Mutating a minibinder against the DinB protein of Flavilitoribacter nigricans

The binder covers a patch of the damage-inducible protein DinB from Flavilitoribacter nigricans where helices meet short strands and loops. Phenylalanines and a leucine make part of this surface oily, while arginines, histidines, a lysine and acidic residues supply polar groups. The 75-residue binder rests against it mainly through its fourth and fifth helices.

Target sequence: MGTIGYFKDLKVTSLQDPVNDIVKDWERAKAYTKEYLDAMPESSYGLKPTPEMRSFAEQMLHLTDANYGFASAATGVENPIGRGESENTADKSKENVTKLVMAGYDFVIDNIRKMTADQLNESVQLFGRFEMSKGTALAKCFEHQTHHRGQTTVYLRLAGVKPPQEKLF

Starting binder: MNDFVFDEYGEDLSKEELEQIRKDLIEEGIDSDALYAFVKENGITAEELLNMVALFKFGYSIEDAYEMLKLLTSK

All structures and changes in binding described here come from computation, and none has been measured. Each mutant is made from the best design so far, called the current lead, and compared with it. Mutations always refer to the binder.

The first mutant, E47F, replaces a glutamate in helix 4 that forms a salt bridge with the target's Arg129. It is predicted to be very harmful, and the model cannot place the binder reliably. The lost charge pair may contribute, but a bulky, oily ring could also simply suit this polar spot poorly.

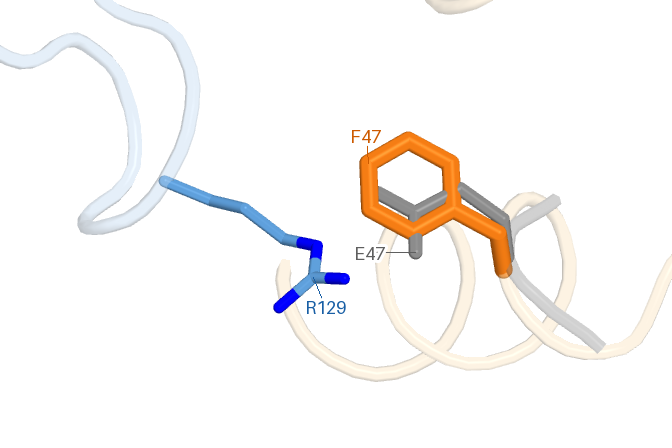
E47F is overlaid on the current lead's pose near the target's Arg129, with the old side chain in gray, the new one in orange and the target in blue. Throughout, dashed lines are the polar contacts of just the one model drawn; only those that persist from model to model count as bonds in the text.

L50Q, N51I and A54Y come together in helix 4. Leu50 grazes the target's Arg129, Asn51 hydrogen-bonds to it and leans on both it and Phe130, and Ala54 rests against that same arginine. The combination is predicted to be harmful. Tyr54 hydrogen-bonds to the backbone of the target's Phe127 and lies against Arg129 and Phe130, but Ile51 keeps only Phe130 and Gln50 makes no lasting contact. Losing the asparagine's hydrogen bond may outweigh the gains, though the effects cannot be separated.

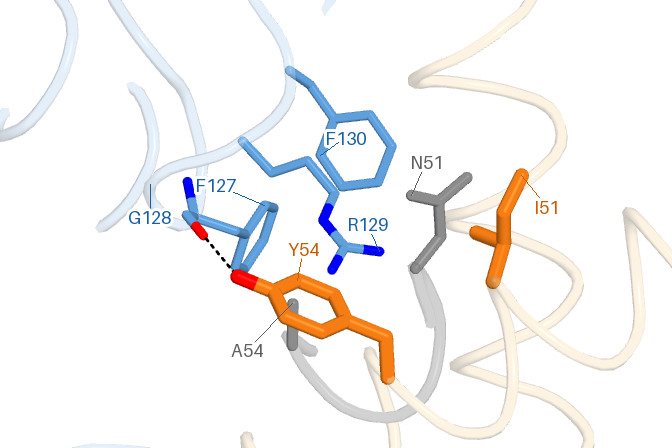
A54Y and N51I are shown with the target's Phe127, Gly128, Arg129 and Phe130.

Another mutant combines L50Q with L72A and S74D. Leu50 lies at the edge of the target's Arg129, Leu72 nestles among its Phe70, Phe127 and Phe130, and Ser74 hydrogen-bonds to its Lys140. The predicted effect is severely harmful, with no dependable bound arrangement. Alanine probably leaves a hollow among the aromatic rings, although the other mutations may share the blame.

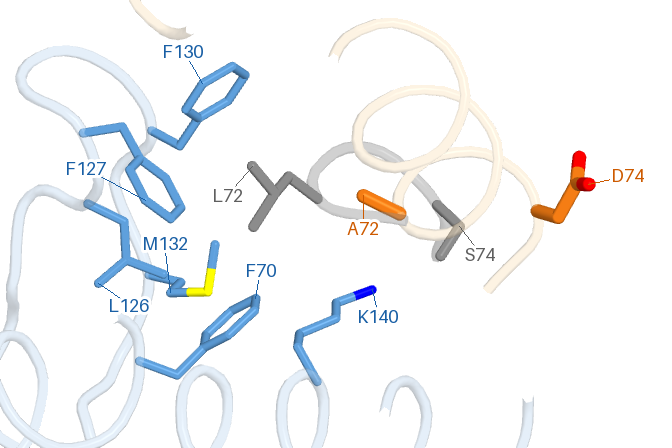
L72A and S74D are superimposed on the current lead's pose, amid the target's Phe70, Phe127, Phe130 and Lys140.

L69Q changes a leucine in helix 5 that touches the target's Phe130. This is predicted to be helpful, and the mutant becomes the current lead. Gln69 touches the same ring, so the contacts do not explain the gain. Perhaps the position is partly exposed, letting the amide face water while the carbon chain meets the ring.

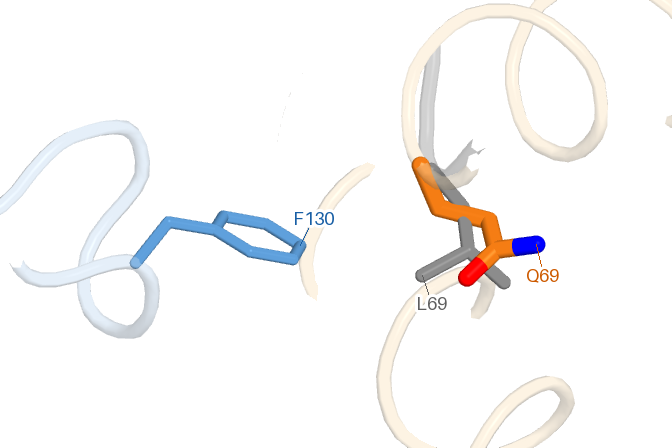
L69Q is shown beside the target's Phe130.

N51W alters only the asparagine that hydrogen-bonds to the target's Arg129 and sits against Phe130. The mutation is predicted to be strongly harmful, leaving the binder's placement uncertain. Tryptophan is much larger and, like the isoleucine tried here, has no side-chain oxygen to accept a hydrogen bond from arginine. A small polar residue seems to fit better.

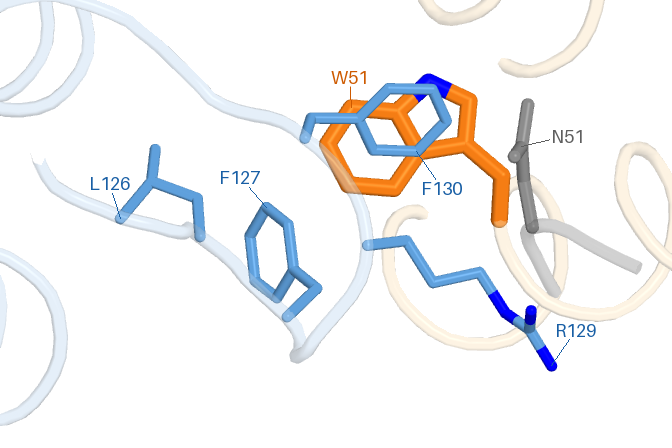
N51W is shown with the target's Leu126, Phe127, Arg129 and Phe130.

In K57L, the residue replaced is a helix 4 lysine joined to the target's Arg83 by a backbone hydrogen bond. Leucine here is predicted to be harmful. That bond survives, so the contacts give no clear reason, although an exposed site might prefer lysine's long, water-friendly side chain.

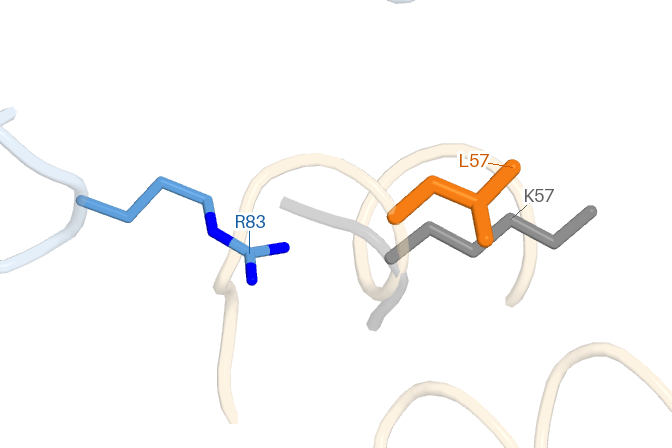
K57L is shown next to the target's Arg83.

D33E, K40I and E41Q all fall in helix 3, at positions with no persistent contact with the target. Together they are predicted to be harmless, without any gain, and are not kept. The new residues also stay clear of the target. Notably, the binder's Glu47 loses its salt bridge to Arg129 at no apparent cost, which suggests that E47F suffers from more than the missing bridge.

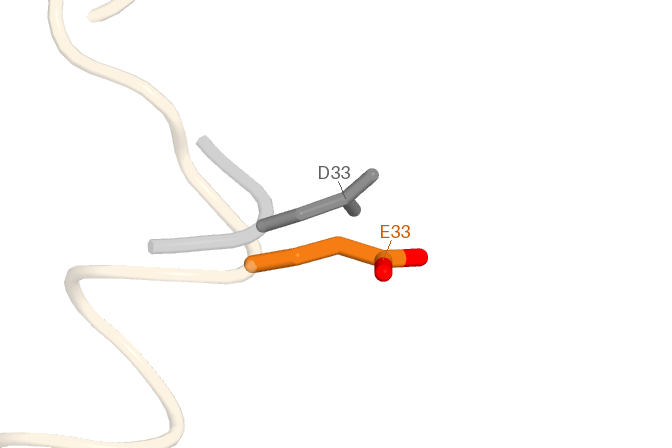
D33E is shown with no target residue near enough to draw.

L50K puts a positive charge in place of the leucine that brushes the target's Arg129. It is predicted to be harmless, and the current lead stays. Lys50 brings its charge close to the arginine's, but a flexible side chain at the rim can probably let water screen the repulsion.

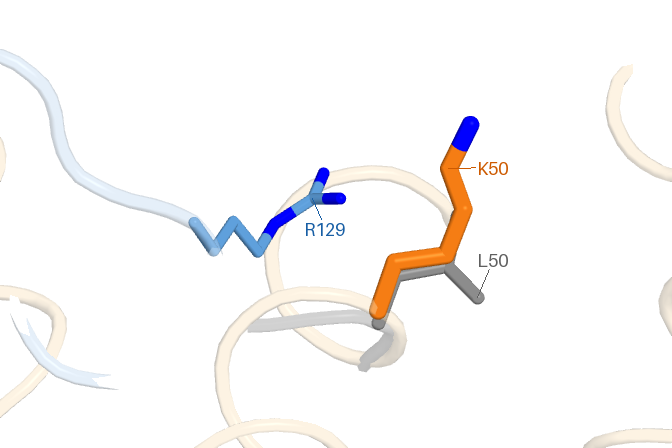
L50K is shown alongside the target's Arg129.

D64N swaps an acid for its amide in helix 5, where Asp64 makes a salt bridge with the target's Arg54. The change is predicted to be very harmful, and no convincing complex emerges. Asparagine is nearly the same size and shape as aspartate, so the missing negative charge is the likely cause.

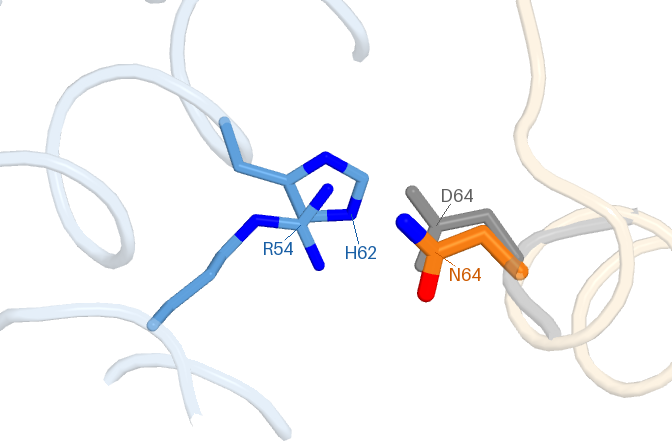
D64N is overlaid on the current lead's pose, with the target's Arg54 and His62.

N2F, E8I and L72I arrive together. Asn2 and Glu8 have no regular contact with the target, whereas Leu72 sits among its Phe70, Phe127 and Phe130. The set is predicted to be helpful, and all three mutations pass into the current lead. Phe2 and Ile8 remain off the interface, while Ile72 keeps the rings and also reaches Leu126. The binder's Met68 trades the target's His144 for Phe127, its Leu55 leaves Phe130, and its Glu47 loses the salt bridge. Isoleucine's branching may fill the pocket better, but the distant mutations could contribute too.

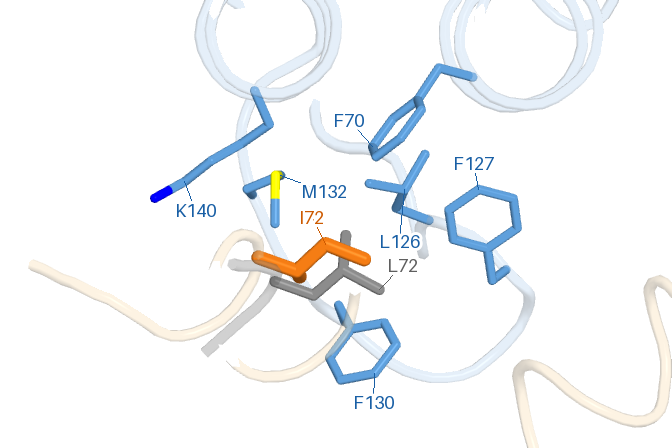
L72I is shown among the target's Phe70, Leu126, Phe127 and Phe130.

The next mutant carries K57N, F58T and M68L. Lys57 has its backbone hydrogen bond with the target's Arg83, Phe58 lies against Phe127, and Met68 touches Phe70 and Phe127. These mutations are predicted to be harmful as a group. Asn57 keeps the bond, and Thr58 adds a backbone bond to Arg83 while still touching Phe127. Leu68 exchanges Phe127 for His144, and Ile72 slips off Leu126, although the Glu47 bridge and Leu55's contact with Phe130 return. Thinner cover over the oily patch is a plausible cause, as is again removing Lys57.

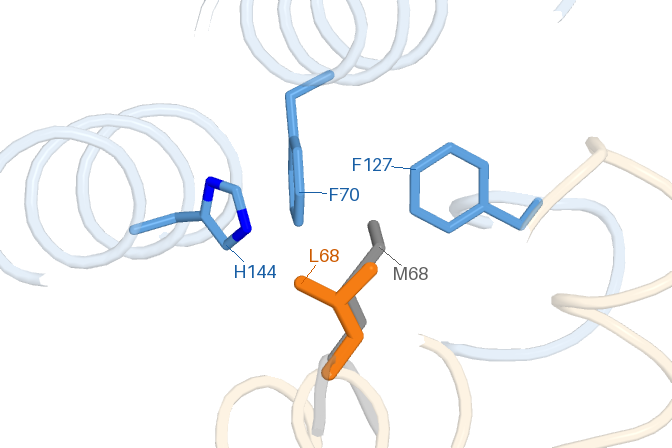
M68L is shown with the target's Phe70, Phe127 and His144.

I72W places tryptophan where isoleucine meets the target's Phe70, Leu126, Phe127 and Phe130. This is predicted to be severely harmful, and the model finds no trustworthy way to seat the binder. The pocket is oily, but it probably lacks room for a rigid double ring.

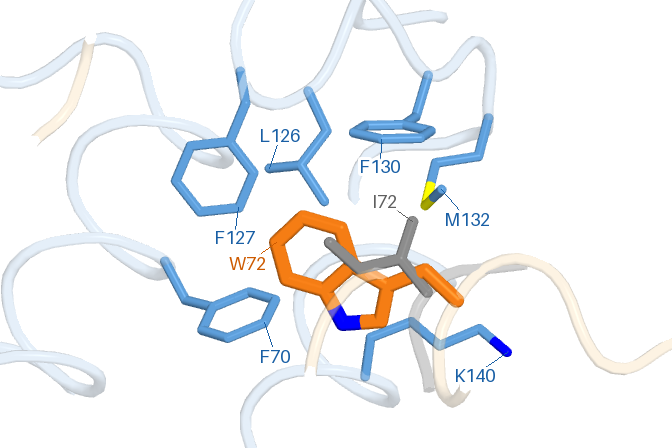
I72W is superimposed on the current lead's pose, among the target's Phe70, Leu126, Phe127 and Phe130.

L71R changes a leucine that rests on the target's Lys140, Glu143 and His144 and shares a backbone hydrogen bond with Lys140. Arginine is predicted to be highly harmful here, with the binding position left unresolved. Although Glu143 might look like a partner for it, leucine probably uses the nonpolar parts of these side chains, and arginine would crowd a positive charge beside Lys140.

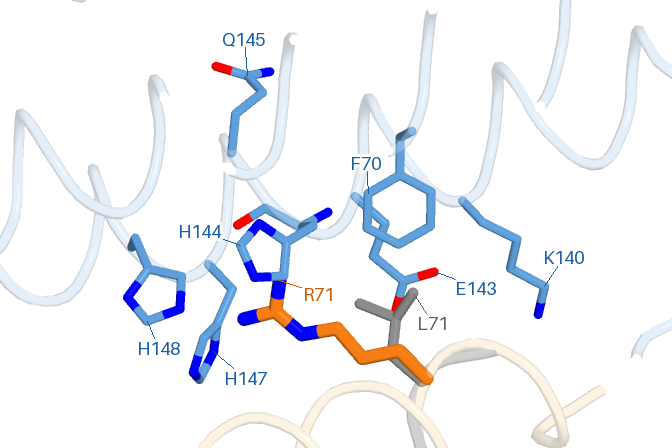
L71R is overlaid on the current lead's pose, near the target's Lys140, Glu143 and His144.

E28Q, D64E and I72L are made together. Glu28, in helix 2, forms a salt bridge with the target's Arg83, Asp64 pairs with Arg54 and touches His62, and Ile72 fills the oily pocket. Conservative as they look, the mutations are predicted to be very harmful in combination. Gln28 loses its partner, Glu64 keeps Arg54 but leaves His62, and Leu72 no longer reaches Leu126. The binder's Met68 also loses Phe127, while Asn51 and Leu55 regain some packing. The losses may add up, but their individual shares are unknown.

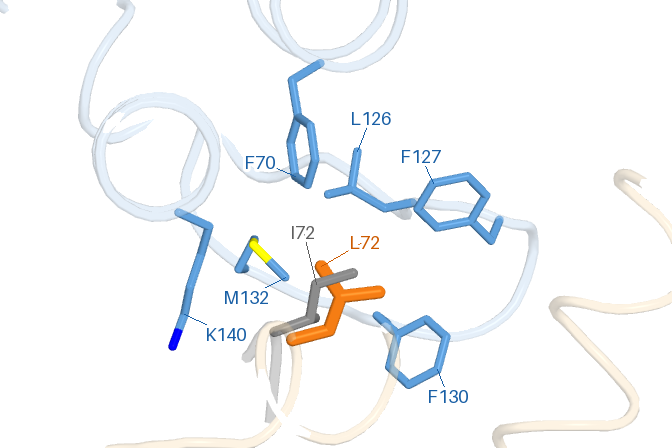
I72L is shown with the target's Phe70, Leu126, Phe127 and Phe130.

T73M lengthens a helix 5 residue that touches the target's Phe130. The swap is predicted to be harmless, though no improvement, and is not carried forward. Met73 touches the same ring, as the binder's Leu55 now does again. The position probably has open space beside it, so extra length matters little.

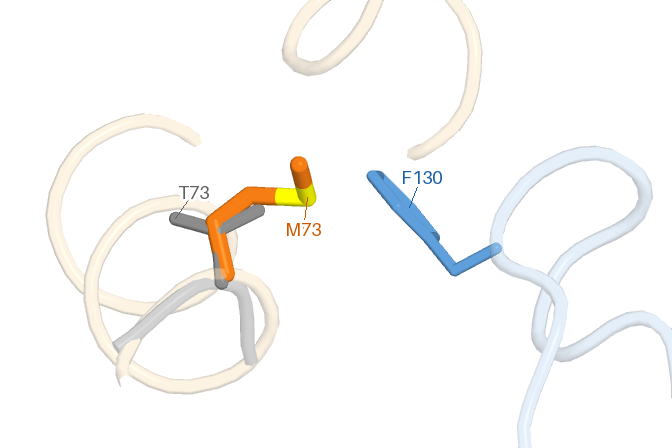
T73M is shown against the target's Phe130.

The best design overall carries N2F, E8I, L69Q and L72I. It is predicted to bind far better than the starting binder, and its interface is modelled with confidence.

Final binder: MFDFVFDIYGEDLSKEELEQIRKDLIEEGIDSDALYAFVKENGITAEELLNMVALFKFGYSIEDAYEMQKLITSK

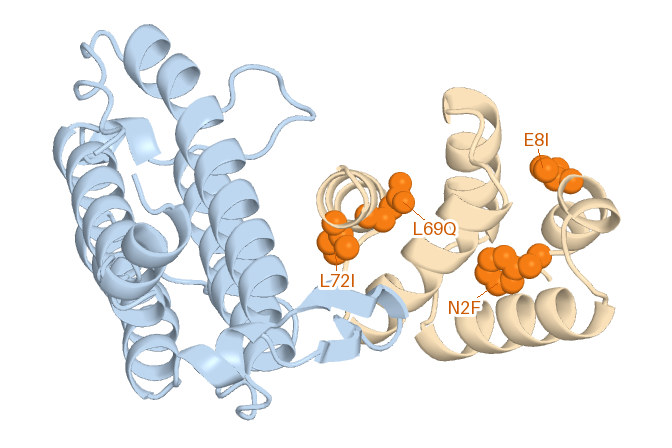
The final complex shows the target in pale blue and the binder in pale orange, with side chains that differ from the start as orange spheres.

The predictions favor a binder that covers the target's Phe70, Leu126, Phe127 and Phe130 with well-fitted nonpolar side chains. At the center is binder position 72, where the best design has isoleucine and tryptophan appears too large, with Leu55, Phe58, Tyr60 and Met68 around it. Nearby, they favor leucine over arginine at 71, against the target's Lys140, Glu143 and His144, and glutamine over leucine at 69.

Around this core, the predictions favor a negative charge at binder position 64 for the target's Arg54, a small hydrogen-bond acceptor at 51 for Arg129, and lysine at 57. Glu28, facing Arg83, and Ser74, facing Lys140, seem worth keeping, although neither is tested alone. Positions 50 and 73 and the tested sites in helix 3 tolerate the single or grouped changes described as harmless. The mutations to avoid are those that put large aromatic rings at 47, 51 or 72, neutralize Asp64, or bring a positive charge to 71.